Biochemist: Which surface of the ribosomal subunit interface protein from Actinomycetota does this 68-residue minibinder cover? These are the sequences I have.
Target: MEVRVHARHVAVPPELRAMAEQKLEAIARLLPPDATADVEFSEERNPRIAASHIAEITIIVRGKVIRARAAESEFRDAMIHAVRNVRQEASDLHHRRRAHPHRGLKTA
Starting binder: SPEEEERDERILDRLDAILDALLAIMEEVIDSGAAGEEREEILDELDSIYDAVSEIYDRFRRWAEAKA

Computed backbone of the complex, before any changes:
Amino acid sequence: MEVRVHARHVAVPPELRAMAEQKLEAIARLLPPDATADVEFSEERNPRIAASHIAEITIIVRGKVIRARAAESEFRDAMIHAVRNVRQEASDLHHRRRAHPHRGLKTA
Amino acid sequence: SPEEEERDERILDRLDAILDALLAIMEEVIDSGAAGEEREEILDELDSIYDAVSEIYDRFRRWAEAKA
């Protein structure tokens, strides 16, 4: 899976970039090899909003979109929330794909 | 053998479940509202464990594929 990390008008430290890439590599194993992931870090401009650090993850797989956005007081925190959300959806897709390709769910 | 392949998949599923649990623990630490150096150290340690389990997953998968 190709992983791209972007920043919109904010600096992304190399450590944060590496952390995002590492966590998404663990998710990549649950997805078809042609999946792509994009991580965008940005800041909320409204000073009244305390959770100003935004992470958004978009995974495109076979024409489907898995997306999560989180806002926290630090980018690391927002990234962890967004990663968990997309991982849960990727895990669900992986299990459906393994169980039965033409049925999304199989009851025992 | 089909039985060995099923066991390998079960092991990978359990390793994947550990990665999810580590993320869930990190989320709970973040959501606790605690702040300061101790919080950051706990998150750093959980992240190190996450990376180690992720590496174990990859090593096991490569080994299982070489047997197949």

Structural biologist: It covers a largely helical face. One stretch runs from M19 to L30 and includes K23, A26 and R29; another runs from R76 to R98 and includes I80, H81, R84, R87 and H94. E72 and E74 sit at the edge. The face is rich in positive charge, with a few nonpolar patches. The binder lays two helices on it. Helix 1 mostly faces the R76–R98 stretch, while helix 2 reaches R29, K23 and R76. Structures and outcomes alike are computed, not measured: the binding effects are plausible, but they remain predictions.

Biochemist: Take D44E/S54E, both in helix 2. In the parent sequence, binder D44 forms a salt bridge with target R76, and S54 hydrogen-bonds to target R29. Could D44E/S54E give the binder a tighter hold on the target?

Structural biologist: No, a looser hold is predicted, so the parent sequence stays. The model offers no reliable pose, so the new contacts can't be read. Both glutamates could still pair with arginine by charge; perhaps their extra length fits poorly, but the two substitutions aren't separated.

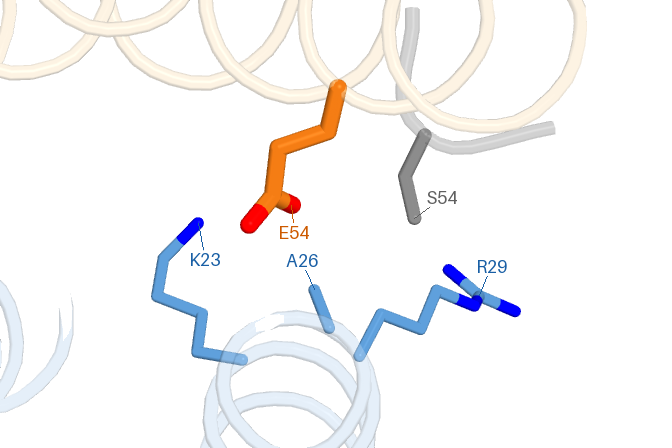
Close-up of S54E, with the old side chain gray, the new one orange, and target residues K23, A26 and R29 blue. These views use one predicted model apiece and draw its polar contacts as dashes; the description keeps to bonds found in a majority of the models.

Biochemist: Next is E9K/L19M in helix 1. Binder E9 forms a salt bridge with target R98, and L19 packs against target R87. Categorise it: affinity-enhancing, affinity-reducing, or affinity-neutral.

Structural biologist: Affinity-reducing, by prediction, and it is set aside. Again there is no trustworthy pose. E9K would swap an attraction to R98 for a repulsion, which is a likely contributor, though L19M changes at the same time.

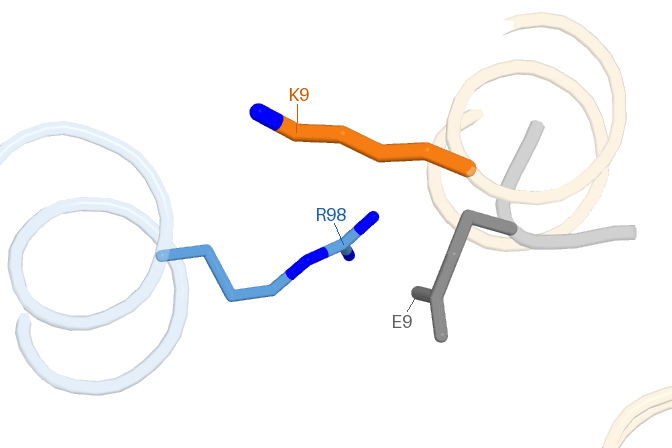
Close-up of E9K, showing target residue R98.

Biochemist: For my report I need a short answer: what is the expected effect of D16W on binding? Binder D16, in helix 1, packs on target L30 and holds R87 through a salt bridge and a backbone hydrogen bond.

Structural biologist: Expected to diminish binding, and by a large margin. The parent sequence stands. The mutant's pose is too uncertain to read, but a large, mostly nonpolar ring is probably a poor stand-in for a small polar side chain beside R87.

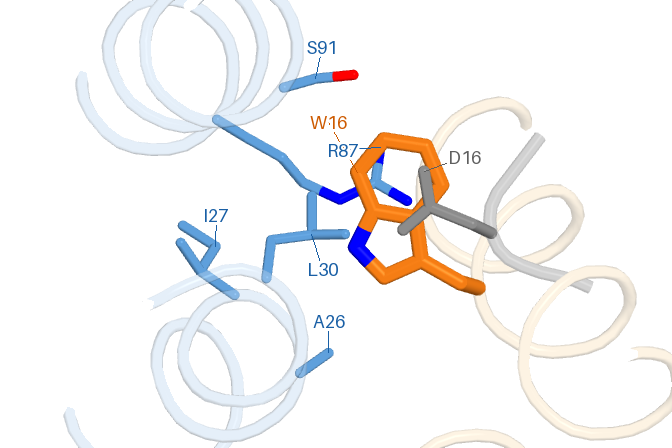
Close-up of D16W, showing target residues A26, I27, L30, R87 and S91.

Biochemist: What's R39K/S54N likely to do to binding? Both are in helix 2. Binder R39 forms a salt bridge with target D77, and S54 hydrogen-bonds to target R29.

Structural biologist: Likely enhance it, so this mutant becomes the parent sequence. K39 keeps the salt bridge with D77. N54 keeps the hydrogen bond to R29 and also packs on target A26. That added contact may help, but the gain belongs to the pair.

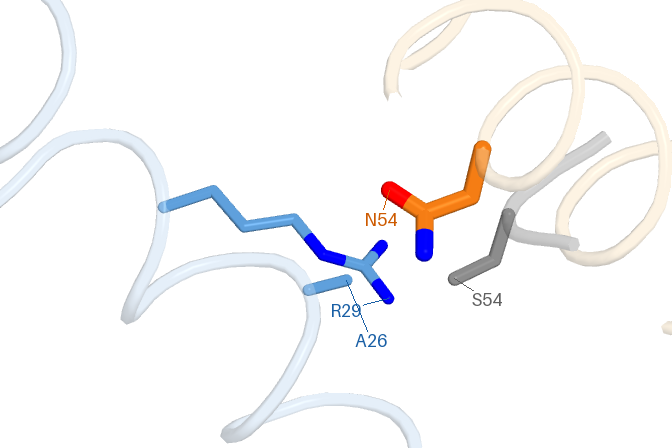
Close-up of S54N, showing target residues A26 and R29.

Biochemist: Would the E9R/E55R/I56A/R61E variant be preferred over the parent sequence for engaging the target? E9 packs on and forms a salt bridge with target R98; R61, in helix 2, hydrogen-bonds to the backbone of target R29. E55 and I56, also in helix 2, have no steady target contact.

Structural biologist: No, the parent sequence is predicted to bind much better, and it is kept. No dependable pose emerges. E9R would set two positive charges against each other at R98, a plausible cost, but four substitutions are mixed here.

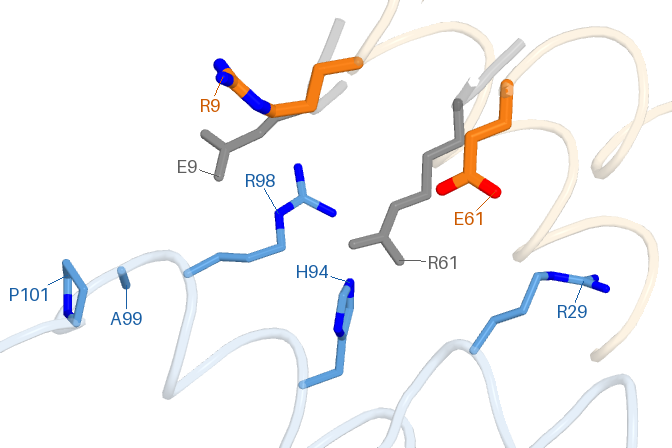
Close-up of E9R and R61E, showing target residues R29, H94, R98, A99 and P101.

Biochemist: Could D31P/Y57R give the binder a tighter hold on the target? D31, in helix 1, hydrogen-bonds to target H81 despite lying near the like-charged E72. Y57, in helix 2, has no steady contact in this parent sequence.

Structural biologist: No, a much looser hold is predicted, and neither substitution is carried forward. The new contacts can't be resolved. Proline generally fits poorly within a helix, so D31P is a reasonable suspect, not a proven one.

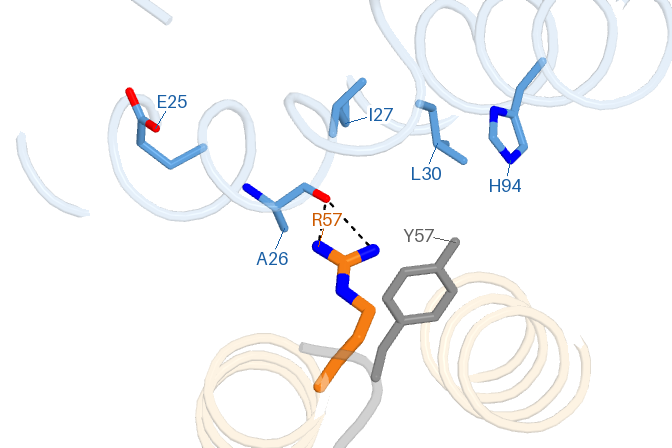
Close-up of Y57R, showing target residues E25, A26, I27, L30 and H94.

Biochemist: Categorise E6Q/E9M/D16L/D58W: affinity-enhancing, affinity-reducing, or affinity-neutral. In helix 1, E6 touches nothing steadily, while E9 and D16 form salt bridges with target R98 and R87. In helix 2, D58 packs on and forms a salt bridge with target R29.

Structural biologist: Affinity-reducing, strongly so in the predictions, and the parent sequence is unchanged. There is no pose to trust. Three acids that face arginines become nonpolar or aromatic together, and that combined loss probably hurts; no single one can be blamed.

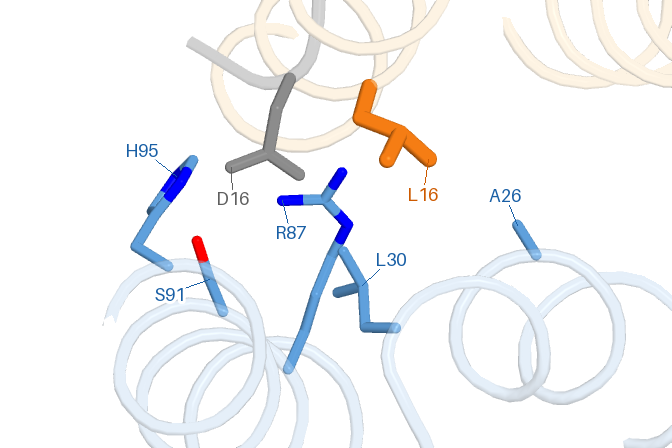
Close-up of D16L, showing target residues A26, L30, R87, S91 and H95.

Biochemist: What is the expected effect of D16N/Y50D? D16 has its salt bridge with target R87, and Y50, in helix 2, packs on target K23.

Structural biologist: Expected to enhance binding, so the pair is adopted. N16 now holds R87 with side-chain and backbone hydrogen bonds, and D50 forms a salt bridge with K23. Elsewhere, binder D20 loses its salt bridge with R84. The new charge pairing at K23 may outweigh that, but the two substitutions aren't tested apart.

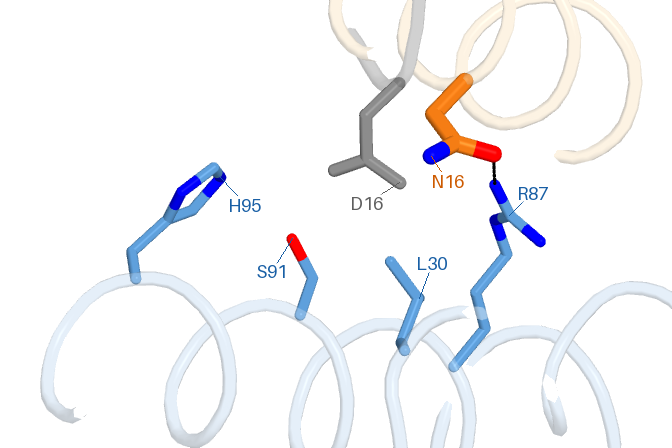
Close-up of D16N, showing target residues L30, R87, S91 and H95.

Biochemist: What's N54F likely to do to binding? N54 hydrogen-bonds to target R29 from helix 2.

Structural biologist: Likely diminish it, and greatly. N54 stays. The mutant's own pose is unreliable, but phenylalanine is bulkier and its side chain can't make a conventional hydrogen bond to R29, which probably accounts for the drop. This substitution was made alone, so the effect is its own.

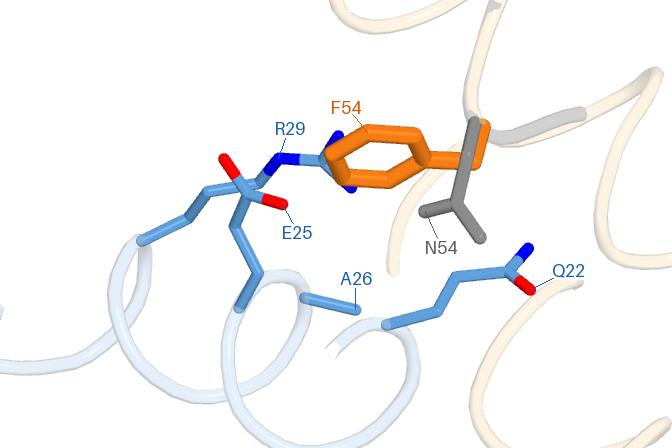
Close-up of N54F, laid onto the earlier design's pose, showing target residues Q22, E25, A26 and R29.

Biochemist: Would the L23Q variant be preferred over the parent sequence? L23, in helix 1, packs on target V83 and R87.

Structural biologist: No, the parent sequence is predicted to bind far better and is retained. Q23 only grazes K23, V83, R84 and R87 of the target. Binder L19 gains packing on R87, but M26 loses its packing on I80. A polar side chain is probably a poor match for this partly nonpolar spot.

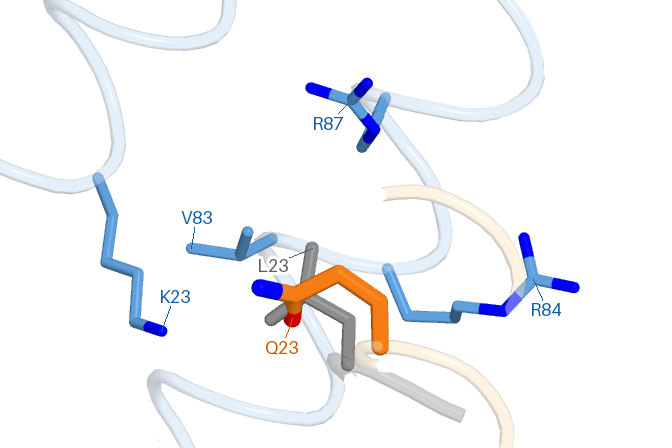
Close-up of L23Q, showing target residues K23, V83, R84 and R87.

Biochemist: Could L19K give the binder a tighter hold on the target? L19 lightly touches target R29 and R87 from helix 1.

Structural biologist: No, a much looser hold is predicted, so L19 remains. K19 does pack on R87, but it also brings a positive charge close to another one. Repulsion is the likely reason.

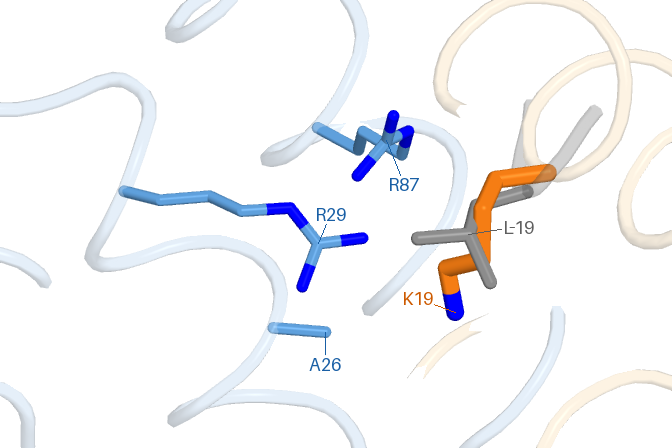
Close-up of L19K, showing target residues A26, R29 and R87.

Biochemist: Categorise I30Q/D58W: affinity-enhancing, affinity-reducing, or affinity-neutral. I30, in helix 1, packs on target D77 and I80; D58 forms a salt bridge with target R29.

Structural biologist: Affinity-reducing, with a large predicted loss, so both original residues stay. No clear pose is available. I30Q puts a polar group where a nonpolar one met I80, and D58W removes a charge facing R29. Either could contribute.

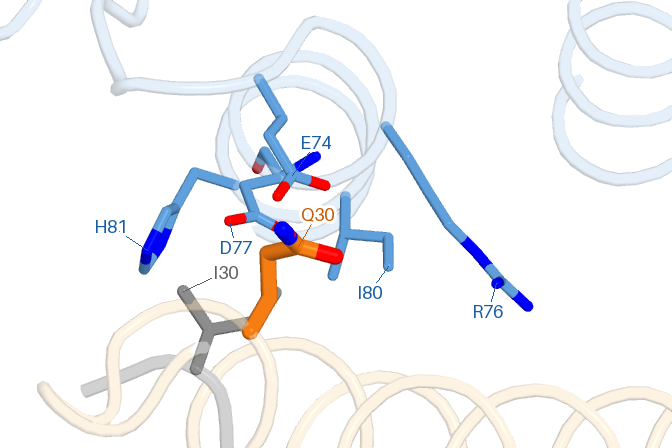
Close-up of I30Q, laid onto the earlier design's pose, showing target residues E74, R76, D77, I80 and H81.

Biochemist: What is the expected effect of N16E/E40R/N54D/R61E? N16 hydrogen-bonds to target R87, and N54 to R29. In helix 2, E40 sits near the like-charged E74, and R61 brushes R29.

Structural biologist: Expected to diminish binding, so none is adopted. Yet the contacts look respectable: E16 forms a salt bridge with R87 and packs on L30, while D54 forms one with R29 and packs on A26. R40 lightly touches R76, another positive residue, and E61 still only skims R29. The contacts don't clearly explain the result.

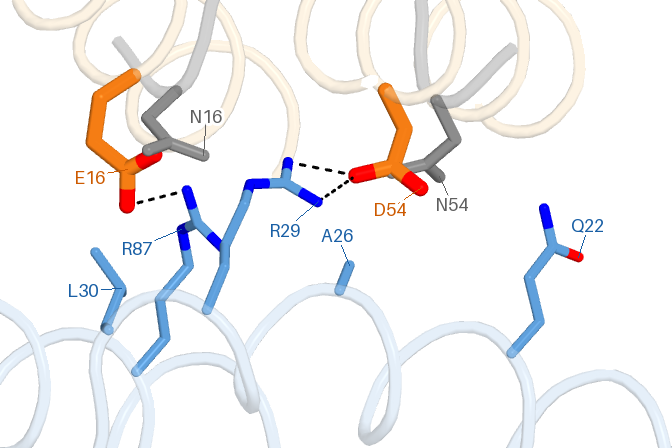
Close-up of N16E and N54D, showing target residues Q22, A26, R29, L30 and R87.

Biochemist: What's E27W/D31V/K39S/R61M likely to do? In helix 1, E27 packs on target H81 and R84, hydrogen-bonds to H81 and forms a salt bridge with R84; D31 hydrogen-bonds to H81. In helix 2, K39 forms salt bridges with target E74 and D77, and R61 grazes R29.

Structural biologist: Likely diminish it, by a wide margin; the parent sequence holds. The pose can't be relied on. Losing the charged K39 opposite two acids may matter, but four changes are entangled.

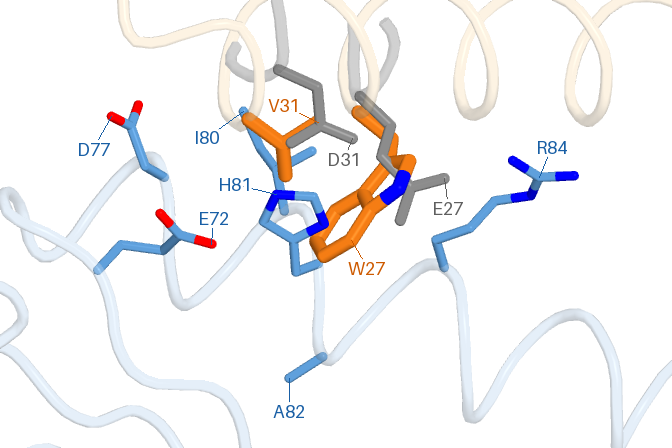
Close-up of E27W and D31V, laid onto the earlier design's pose, showing target residues E72, D77, I80, H81, A82 and R84.

Biochemist: Would the E27A variant be preferred over the parent sequence? E27 still has all those contacts with H81 and R84.

Structural biologist: Yes, it is predicted to bind better, and A27 is carried forward. The alanine only skims I80, H81 and R84. Binder I30 gains packing on H81, while L43 loses its packing on R76. On contacts alone, the gain is unexplained.

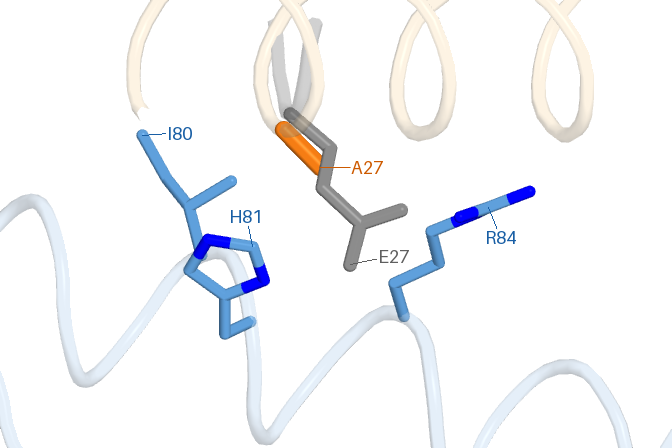
Close-up of E27A, showing target residues I80, H81 and R84.

Biochemist: Could P2E/A17D/L23A/I30V, all in helix 1, give the binder a tighter hold? P2 and A17 have no steady contact. L23 packs on target V83, R84 and R87, and I30 on D77, I80 and H81.

Structural biologist: Yes, a tighter hold is predicted, and all four are kept. E2 still touches nothing steadily, and D17 just reaches H95. A23 packs only on R84, while V30 keeps all of I30's partners. Elsewhere, D13 hydrogen-bonds to H94, D20 to S91, and N16 packs on L30, though N54 loses a backbone hydrogen bond to R29. The extra helix 1 contacts may explain the gain, but no single substitution earns the credit.

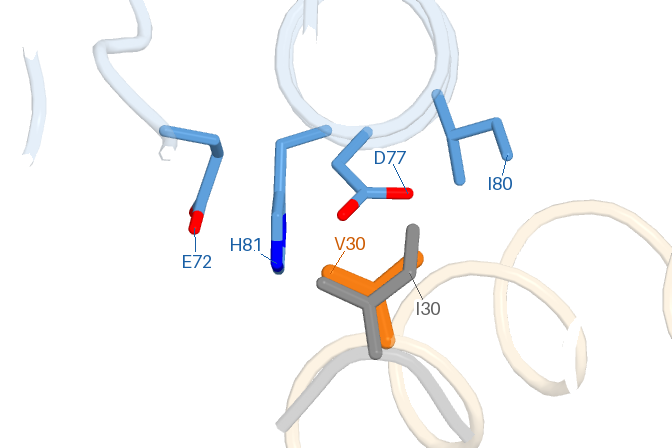
Close-up of I30V, showing target residues E72, D77, I80 and H81.

Biochemist: So which sequence is the overall best?

Structural biologist: This last mutant, predicted to bind far better than the starting design.
Final binder: SEEEEERDERILDRLNDILDALAAIMAEVVDSGAAGEEKEEILDELDSIDDAVNEIYDRFRRWAEAKA

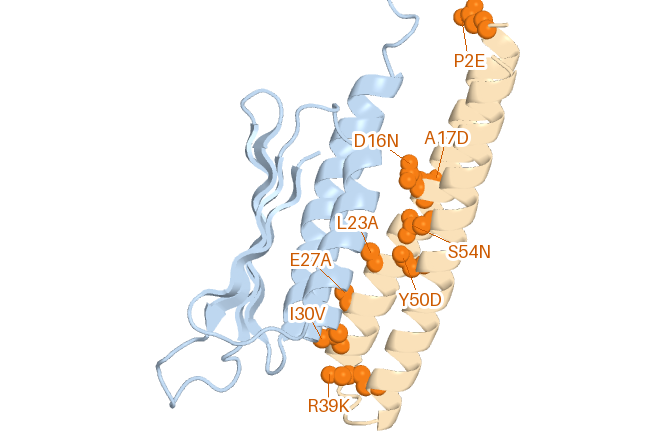
The whole final complex, with the target pale blue, the binder pale orange, and the side chains that differ from the start shown as orange spheres.

Biochemist: What does this target want from a binder?

Structural biologist: The predictions favor acids facing its basic residues: E9 at R98, D44 at R76, D47 and D50 at K23, and D58 at R29. Replacements at 9, 44 and 58 appear only in losing combinations, so those lessons are suggestive. K39 suits the opposite case, facing the acids E74 and D77.

Positions 16 and 54 favor a small polar side chain, asparagine in the final design, to hydrogen-bond with R87 and R29. Tryptophan at 16 and phenylalanine at 54 each fail alone.

Along the middle of helix 1, nonpolar side chains do best. Keep leucine at 19, since lysine there is costly by itself. Position 23 accepts alanine within a winning set, but glutamine alone does badly. At 30, valine keeps the packing on I80 and H81. At 27, alanine alone beats glutamate, a reminder that losing a salt bridge need not weaken predicted binding.

Avoid positive charge beside R87 and probably R98, bulky aromatics at 16 and 54, and, more tentatively, proline at 31.